User: Here is a 92-residue minibinder for the general secretion pathway protein GspH from Halieaceae, or possibly one domain of it.

Target: MTVVGIVLAVSVPASIRFYESMQYRQAIRDTVTLLAAARHRAVSTGEAQDVVINPQRRLVVLGKERRKLPKTVEIVVNTAREVNREDAGVIRFYPEGGSSGGGLDIERPGVGGVAIKVDWLLGSVSHEAYDFD

Starting design: SKEIKKNLKEIKKLIEIFKKYKEKYKDKKDSFIYRYAKRKYRFFKREYEAAEKLFNEGFSNEELLKRQVRILKEEAEEAVKELIEEEKEENQ

Co-folded model of the target and the binder:
């Protein structure tokens, strides 16, 4: 067994996990940023704003703005309204404040996840990490 | 307020509909109807309990609570309509 073979066997898997961790954190930031933008836009425009979250397609949409989330995460939605048969959820932000409530989980299988929550009364966006088990 | 209490009672009735559908289809856990009913039961039950707590404790901005409880009821009504309509389509 060569030293080169041992180094490659350890280094490549570690690099992949770091890259996946970066993608995971970016997916969380992108989603939270889009929800916050929807809340702000509802207030500034005076029109309700809908964020559609499609877990099967890993897609988060606000109007013309689309964010595709990486294949390395899984998404679970919990919302009042759903659209289409793919269990896509809708979070609506109202111009007077407040929202339809709910949220989504962004998960790394076997590692853990983040629950992103939207307050139904005030419309504020928060998130909290959790571990599996 | 009288309106908040009325709407909370109506939300509670709508939650029972989700519960009935969840139980009706519990042997078909992969079905859309079961998964939808289960998700909506959990969602609306949790939001109802939060709203009821705020109502009983007295929330300082009563007009905001009144508006949001009305919206919560309307969303529960729409979710029940969607559930019933989906069941009809599957029976056709």
């Amino acid at each position: 067994m060569t030293v080169v073979g041992i180094v490659l066997a350890v280094s490549v898997p570690a690099s992949i996990r770091f890259y996946e961790s970066m993608q995971y954190r970016q997916a969380i930031r992108d989603t939270v940023t889009l929800l916050a933008a929807a809340r702000h836009r509802a207030v500034s425009t005076g029109e309700a704003q809908d964020v559609v979250i499609n877990p099967q397609r890993r897609l988060v949409v606000l109007g013309k703005e689309r964010r595709k989330l990486p294949k390395t995460v899984e998404i679970v939605v919990n919302t009042a309204r759903e659209v289409n048969r793919e269990d896509a959820g809708v979070i609506r932000f109202y111009p007077e404040g407040g929202s339809s409530g709910g949220g989504l989980d962004i998960e790394r299988p076997g590692v853990g996840g983040v629950a992103i929550k939207v307050d139904w009364l005030l419309g504020s966006v928060s998130h909290e990490a959790y571990d599996f088990d | 307020s009288k309106e908040i209490k009325k709407n909370l009672k109506e939300i509670k009735k709508l939650i029972e509909i989700f519960k009935k559908y969840k139980e009706k289809y519990k042997d078909k856990k992969d079905s859309f109807i079961y998964r939808y009913a289960k998700r909506k039961y959990r969602f609306f039950k949790r939001e109802y309990e939060a709203a009821e707590k705020l109502f009983n404790e007295g929330f300082s901005n009563e007009e905001l609570l009144k508006r949001q409880v009305r919206i919560l009821k309307e969303e529960a009504e729409e979710a029940v309509k969607e559930l019933i309509e989906e069941e009809k389509e599957e029976n056709q």

How does it sit?

Expert: All structures and binding outcomes here are computer predictions, not measurements. The binder presents its second and third helices. From helix 2, Phe43 lies across the target's Asn78 to Ala80, Gly101 and Gly102, while Arg35, Arg39 and Lys40 pair with the target's Glu82 or Asp87. From helix 3, Leu64, Leu65, Gln68 and Val69 gather around the target's Trp120 and Leu121, and Glu75 hydrogen-bonds to its Tyr94.

User: What does p.Glu75Gln do in helix 3?

Expert: It is predicted to diminish binding. Glu75 rests against the target's Ala80 and Ser100 besides bonding to Tyr94, whereas the mutant cannot be placed reliably. Glutamine is similar in size, so the carboxylate, a stronger hydrogen-bond acceptor, may be what matters.

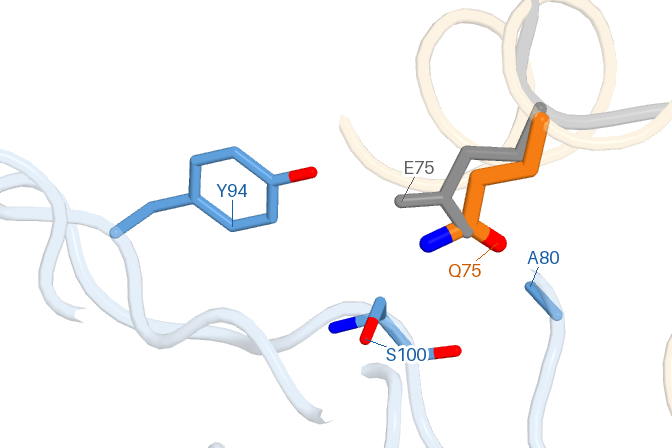
p.Glu75Gln laid onto the earlier pose by the target's Ala80, Tyr94 and Ser100, with the old side chain gray, the new one orange and target residues blue. Here and below, any dashes link polar atoms that lie close in one sampled model; some don't hold up in repeat predictions, and the text doesn't count them.

User: And p.Tyr36Lys in helix 2?

Expert: The calculation finds no real change. Tyr36 leans on the target's Glu82, which lysine only grazes despite its opposite charge, and binder Glu86 loses its salt bridge to the target's Arg85. Neither contact seems essential, and the starting design remains the incumbent.

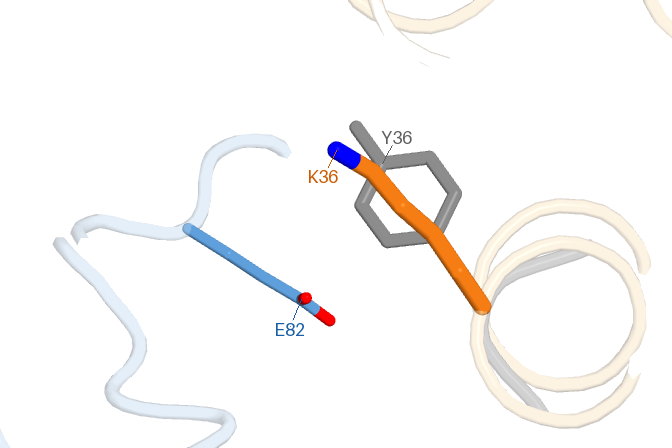
p.Tyr36Lys beside the target's Glu82.

User: What about p.Leu72Met in helix 3?

Expert: That is a large predicted gain, and the mutant becomes the incumbent. Leu72 has no lasting contact with the target, but methionine reaches its Trp120, and binder Gln68 now also meets its Gly98. The longer, unbranched side chain probably fills space beside the indole ring, a good partner for sulfur.

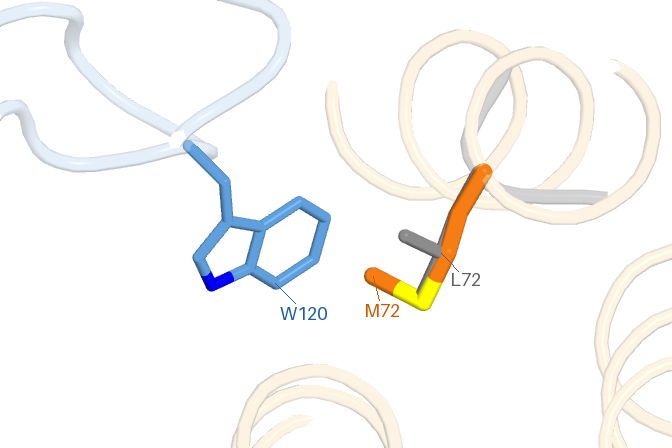
p.Leu72Met beside the target's Trp120.

User: How does p.Phe32Tyr fare in helix 2?

Expert: Predicted binding is about level with the incumbent, so Phe32 stays. Either ring lies against the target's Arg85, and the added hydroxyl finds no evident partner.

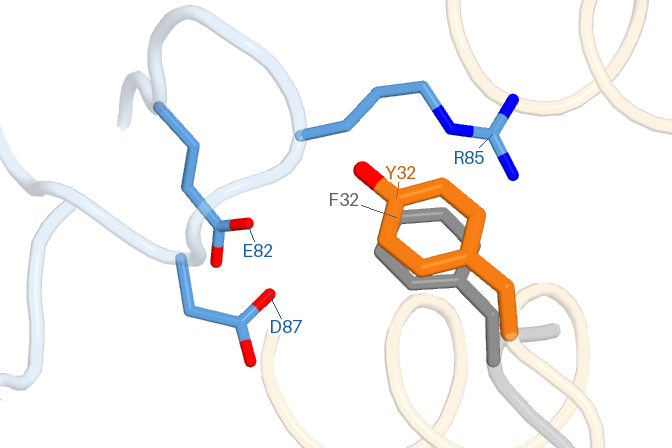
p.Phe32Tyr near the target's Glu82, Arg85 and Asp87.

User: Take p.Arg35Asn/p.Arg39His/p.Arg67Thr/p.Glu75Asp together.

Expert: The calculation strongly disfavors this mutant. The arginines give up salt bridges to the target's Asp87, Glu82 and Glu96, although His39 finds its Asn78 and Thr79 backbone, and Asp75 pairs with its Arg81. Binder Tyr36 and Lys40 also stop resting on the target's Glu82. Stripping positive charge from opposite these acidic residues is a plausible cause, but no mutation can be singled out.

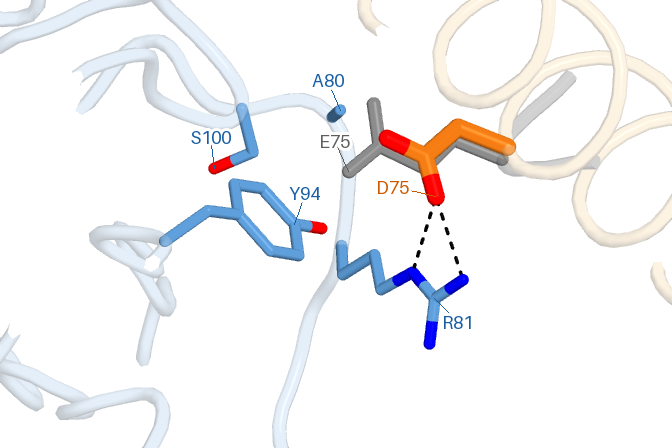
p.Glu75Asp among the target's Ala80, Arg81, Tyr94 and Ser100.

User: What happens with p.Ala50Ser in helix 2?

Expert: It is predicted to boost binding and is carried forward. Ala50 only brushes the target's Trp120, whereas serine hydrogen-bonds to it. A hydroxyl seems to supply a polar partner for the tryptophan while adding little bulk.

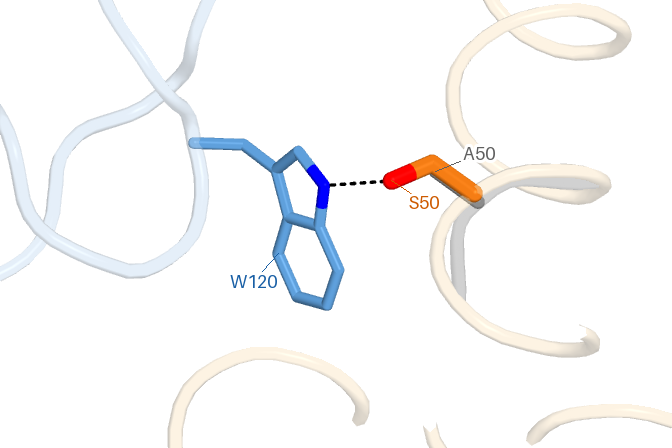
p.Ala50Ser beside the target's Trp120.

User: And p.Phe44Trp, on the same helix?

Expert: The result is a predicted loss. Both rings contact the target's Ala80, and binder Leu54 gains contact with its Trp120. However, binder Gln68 loses the target's Gly98 and its bond to the Ser99 backbone, and binder Glu75 leaves the target's Ala80. The larger ring may shift how helix 3 sits.

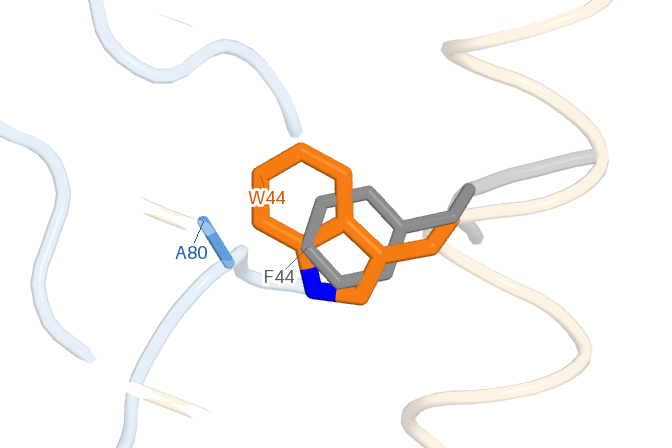
p.Phe44Trp beside the target's Ala80.

User: What does p.Phe32Tyr do now that the binder has Ser50?

Expert: Again the prediction hardly moves. Tyrosine leaves the target's Arg85 and skims its Glu82 and Asp87, while binder Lys40 and Arg67 gain hydrogen bonds to the target's backbone. Extra contacts need not mean a better design, and the incumbent stands.

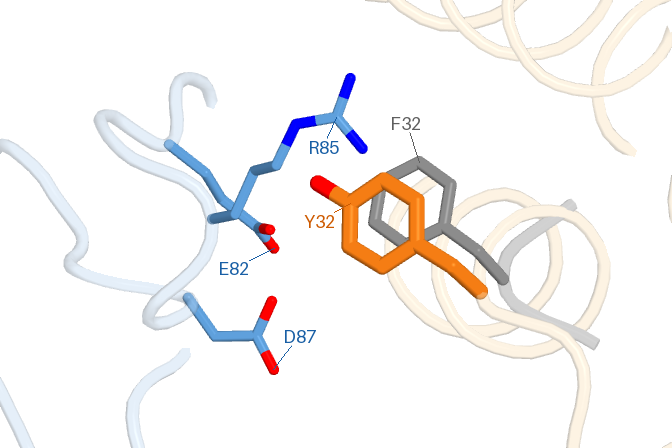
p.Phe32Tyr with the target's Glu82, Arg85 and Asp87.

User: How about p.Phe32Tyr/p.Lys40Arg/p.Leu54Ser/p.Met72Ile?

Expert: This combination is disfavored by the calculation. Tyr32 stays on the target's Arg85, Arg40 keeps lysine's partners and adds a bond to the Ala80 backbone, Ser54 remains marginal, and Ile72 still meets the target's Trp120. Binder Glu47 loses that tryptophan, but other contacts form, so the interface offers no clear explanation. Since p.Phe32Tyr alone is neutral, suspicion falls on the other three.

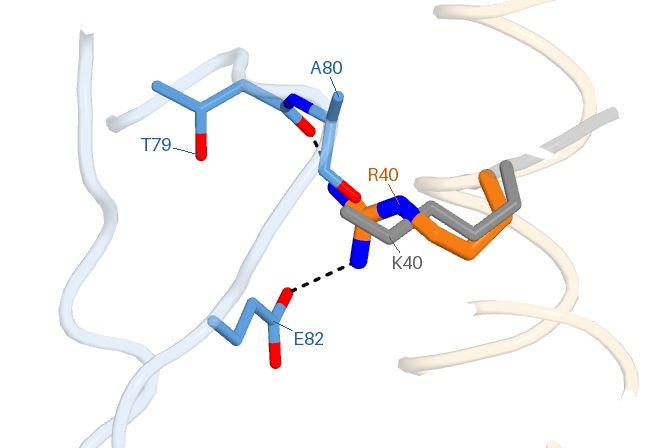
p.Lys40Arg by the target's Thr79, Ala80 and Glu82.

User: What of p.Lys2Glu/p.Arg46Lys/p.Asn61Asp/p.Lys73Arg?

Expert: Together they are predicted to be roughly neutral and are not kept. Binder positions 2, 61 and 73 stay clear of the target. Arg46 just reaches the target's Asn78, while Lys46 sits near the like charge of its Lys117. Neither that nor binder Leu65 slipping off the target's Trp120 carries an evident net cost.

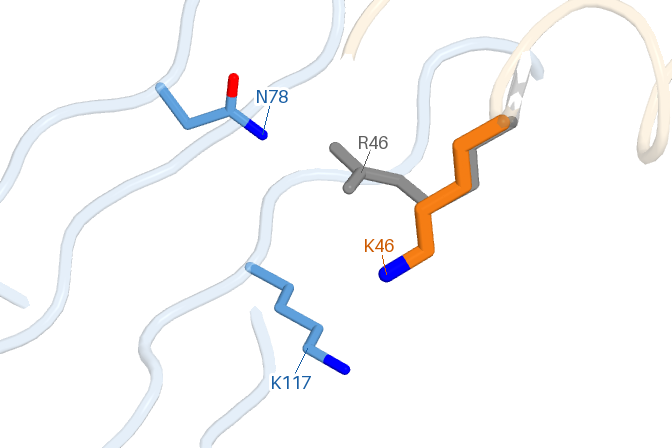
p.Arg46Lys near the target's Asn78 and Lys117.

User: And p.Phe43Thr in helix 2?

Expert: A large loss is predicted. Phe43 covers the target's Asn78, Thr79, Ala80, Gly101 and Gly102, while threonine scarcely reaches Asn78. Binder Ser50 and Glu75 also lose their hydrogen bonds to the target's Trp120 and Tyr94. Glycines leave backbone exposed for a flat ring to lie on, and that fit probably steadies the wider interface.

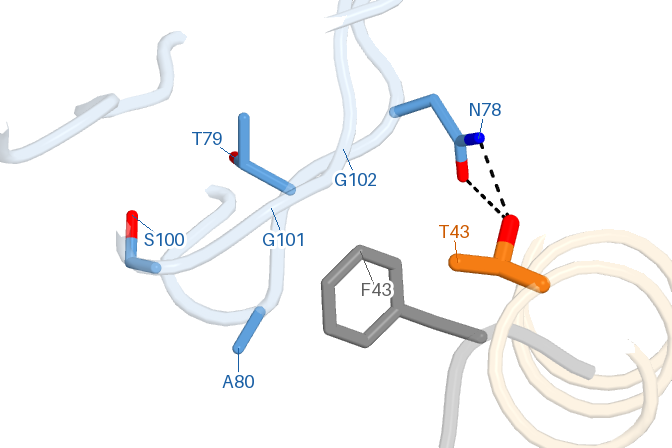
p.Phe43Thr against the target's Asn78 to Ala80 and Ser100 to Gly102.

User: What comes of p.Phe43Met/p.Glu47Thr/p.Leu64Arg/p.Arg67Tyr?

Expert: These are predicted to diminish binding sharply. No dependable pose emerges, so only the old contacts can be described. Besides the Phe43 ring, the mutant replaces Glu47 against the target's Trp120, Leu64 against its Leu121, and Arg67 paired with its Glu96. Losing the ring may contribute, but the effects cannot be separated.

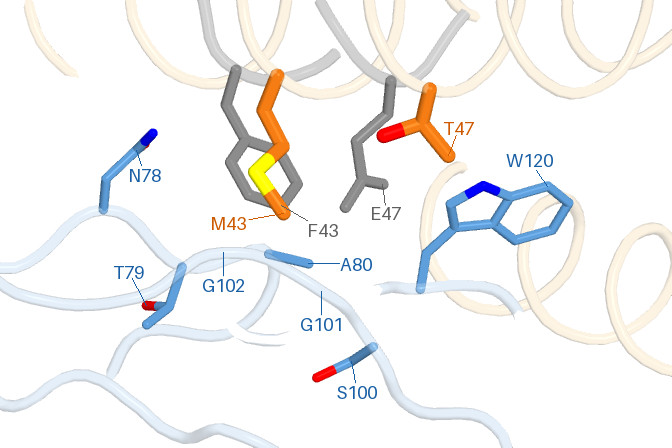
p.Phe43Met/p.Glu47Thr near the target's Asn78 to Ala80, Ser100 to Gly102 and Trp120.

User: And p.Phe43Lys/p.Leu64Gln/p.Ala79Val/p.Glu89Lys?

Expert: This mutant is heavily disfavored by the calculation. Lys43 touches the target's Ala80 and bonds to its Ser100 backbone, but leaves the glycines uncovered. Gln64 trades nonpolar contact with the target's Leu121 for a backbone hydrogen bond, while binder Val79 and Lys89 make no stable contact. Binder Ser50 also loses its bond to the target's Trp120. Polar bonds seem a poor replacement for nonpolar cover here, though the blame cannot be divided.

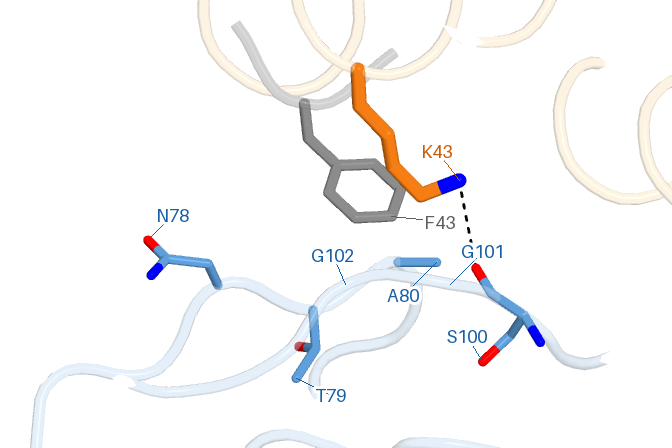
p.Phe43Lys by the target's Asn78 to Ala80 and Ser100 to Gly102.

User: What about the binder's own p.Glu82Val, in helix 3?

Expert: It leaves predicted binding essentially unchanged, and the incumbent stays. Neither side chain engages the target consistently, which probably explains why the charge can go.

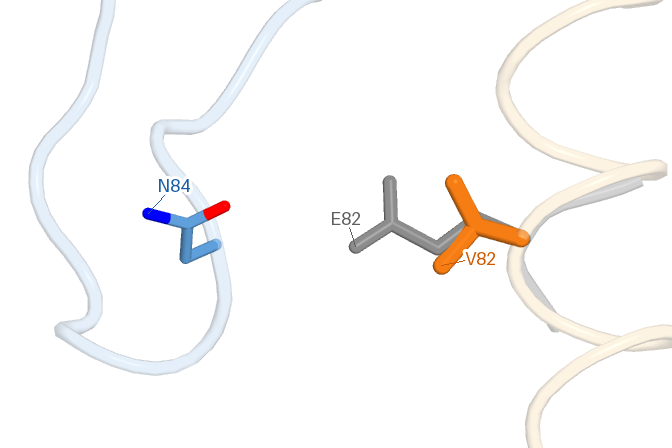
The binder's p.Glu82Val near the target's Asn84.

User: And p.Val69Ile on that helix?

Expert: The calculation has no clear preference, so Val69 remains. Both branched side chains touch the target's Trp120, and binder Leu65 picks up its Leu121. The extra carbon seems to fit without adding much.

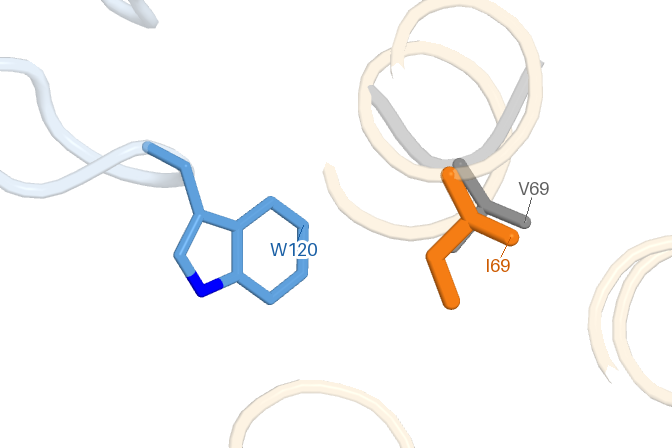
p.Val69Ile beside the target's Trp120.

User: How does p.Arg35Lys/p.Leu54His/p.Gln68Met/p.Glu82Phe compare?

Expert: It is favored by the calculation and becomes the incumbent. His54 settles against the target's Leu121, which Leu54 only grazes. Met68 gives up glutamine's backbone hydrogen bonds but nestles among the target's Gly98, Ser99, Trp120 and Leu121. Binder positions 35 and 82 have no persistent target contact before or after, and binder Glu78 gains a salt bridge to the target's Arg81. Closer packing around Trp120 and Leu121 is a plausible reason, though no single mutation can take the credit.

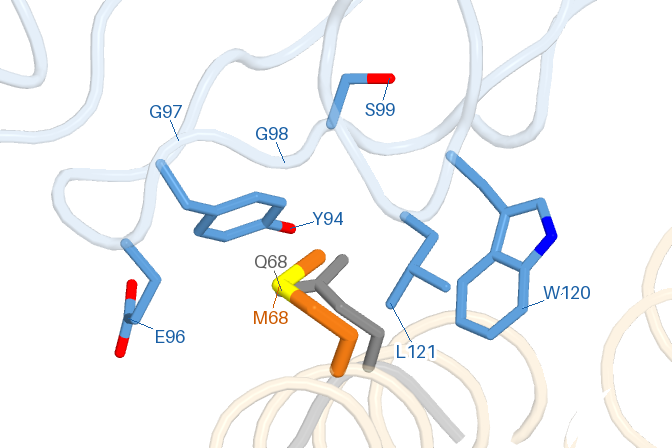
p.Gln68Met among the target's Tyr94, Glu96 to Ser99, Trp120 and Leu121.

User: What does p.Lys40Arg do alone?

Expert: It brings a predicted loss. Arginine keeps the hydrogen bond to the target's Thr79 backbone and the salt bridge to its Glu82, but lacks lysine's close packing against Ala80 and Glu82. The earlier mutant containing Arg40 is also disfavored, even with its Glu82 packing intact, so the bulkier tip may simply suit this spot less well.

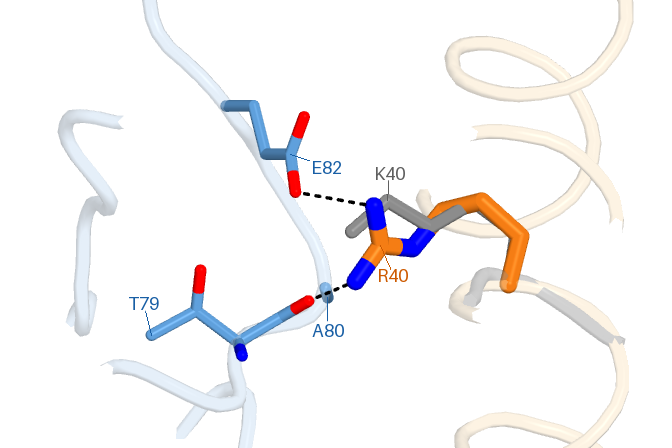
p.Lys40Arg alone, by the target's Thr79, Ala80 and Glu82.

User: And p.Tyr21Phe/p.Arg67Gly/p.Met68Lys/p.Met72Leu?

Expert: Predicted binding falls steeply, and the mutant's placement is too uncertain to read. Tyr21 in helix 1 has no regular target contact, but Arg67 rests on the target's Glu96 and both methionines on its Trp120. Leu72 reverses an earlier predicted gain, Lys68 puts charge into a largely nonpolar site, and Gly67 may loosen the helix. Any of these could contribute.

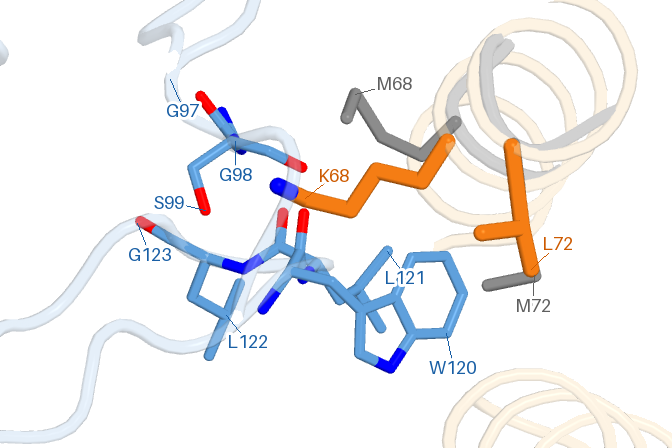
p.Met68Lys/p.Met72Leu laid onto the earlier pose, by the target's Gly97 to Ser99 and Trp120 to Gly123.

User: Which design comes out best overall?

Expert: The incumbent, carrying p.Arg35Lys/p.Ala50Ser/p.Leu54His/p.Gln68Met/p.Met72 in place of Leu72 and the binder's p.Glu82Phe, shows a large predicted gain over the start, with a confidently modelled interface.

Final design: SKEIKKNLKEIKKLIEIFKKYKEKYKDKKDSFIYKYAKRKYRFFKREYESAEKHFNEGFSNEELLKRMVRIMKEEAEEAVKFLIEEEKEENQ

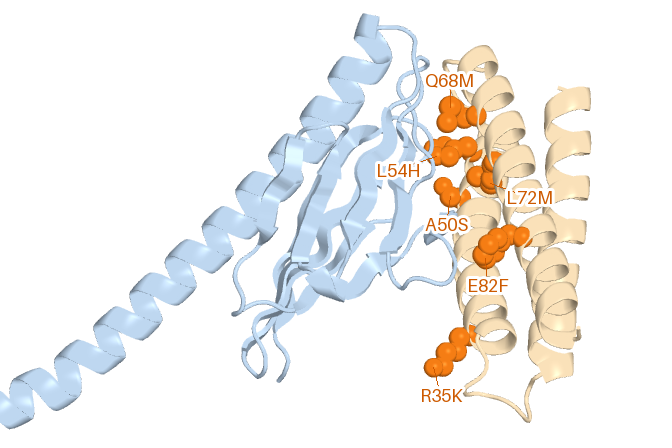
The whole final complex, with the target pale blue, the binder pale orange and side chains that differ from the start as orange spheres.

User: So what does this target want from a binder?

Expert: The predictions favor a flat ring, binder Phe43, over the target's Asn78 to Ala80, Gly101 and Gly102. They also favor enclosing the target's Trp120 and Leu121, with methionine at binder position 72, a small hydrogen-bonding serine at 50, and nonpolar support from Phe59, Leu64, Leu65 and Val69. Binder Met68 and His54 fit here too, though their evidence comes only as part of a group. Around these patches, the calculation prefers binder Glu75 facing the target's Tyr94 and binder Lys40 by its Thr79 and Glu82. Binder Arg39 and Arg67, facing acidic target residues, are probably worth keeping.

The predictions argue against losing the ring at binder position 43, enlarging it at 44, putting arginine at 40 or neutralizing 75, and less certainly against charge at 64 or 68. Binder positions 32, 36 and 82 tolerate the substitutions tried.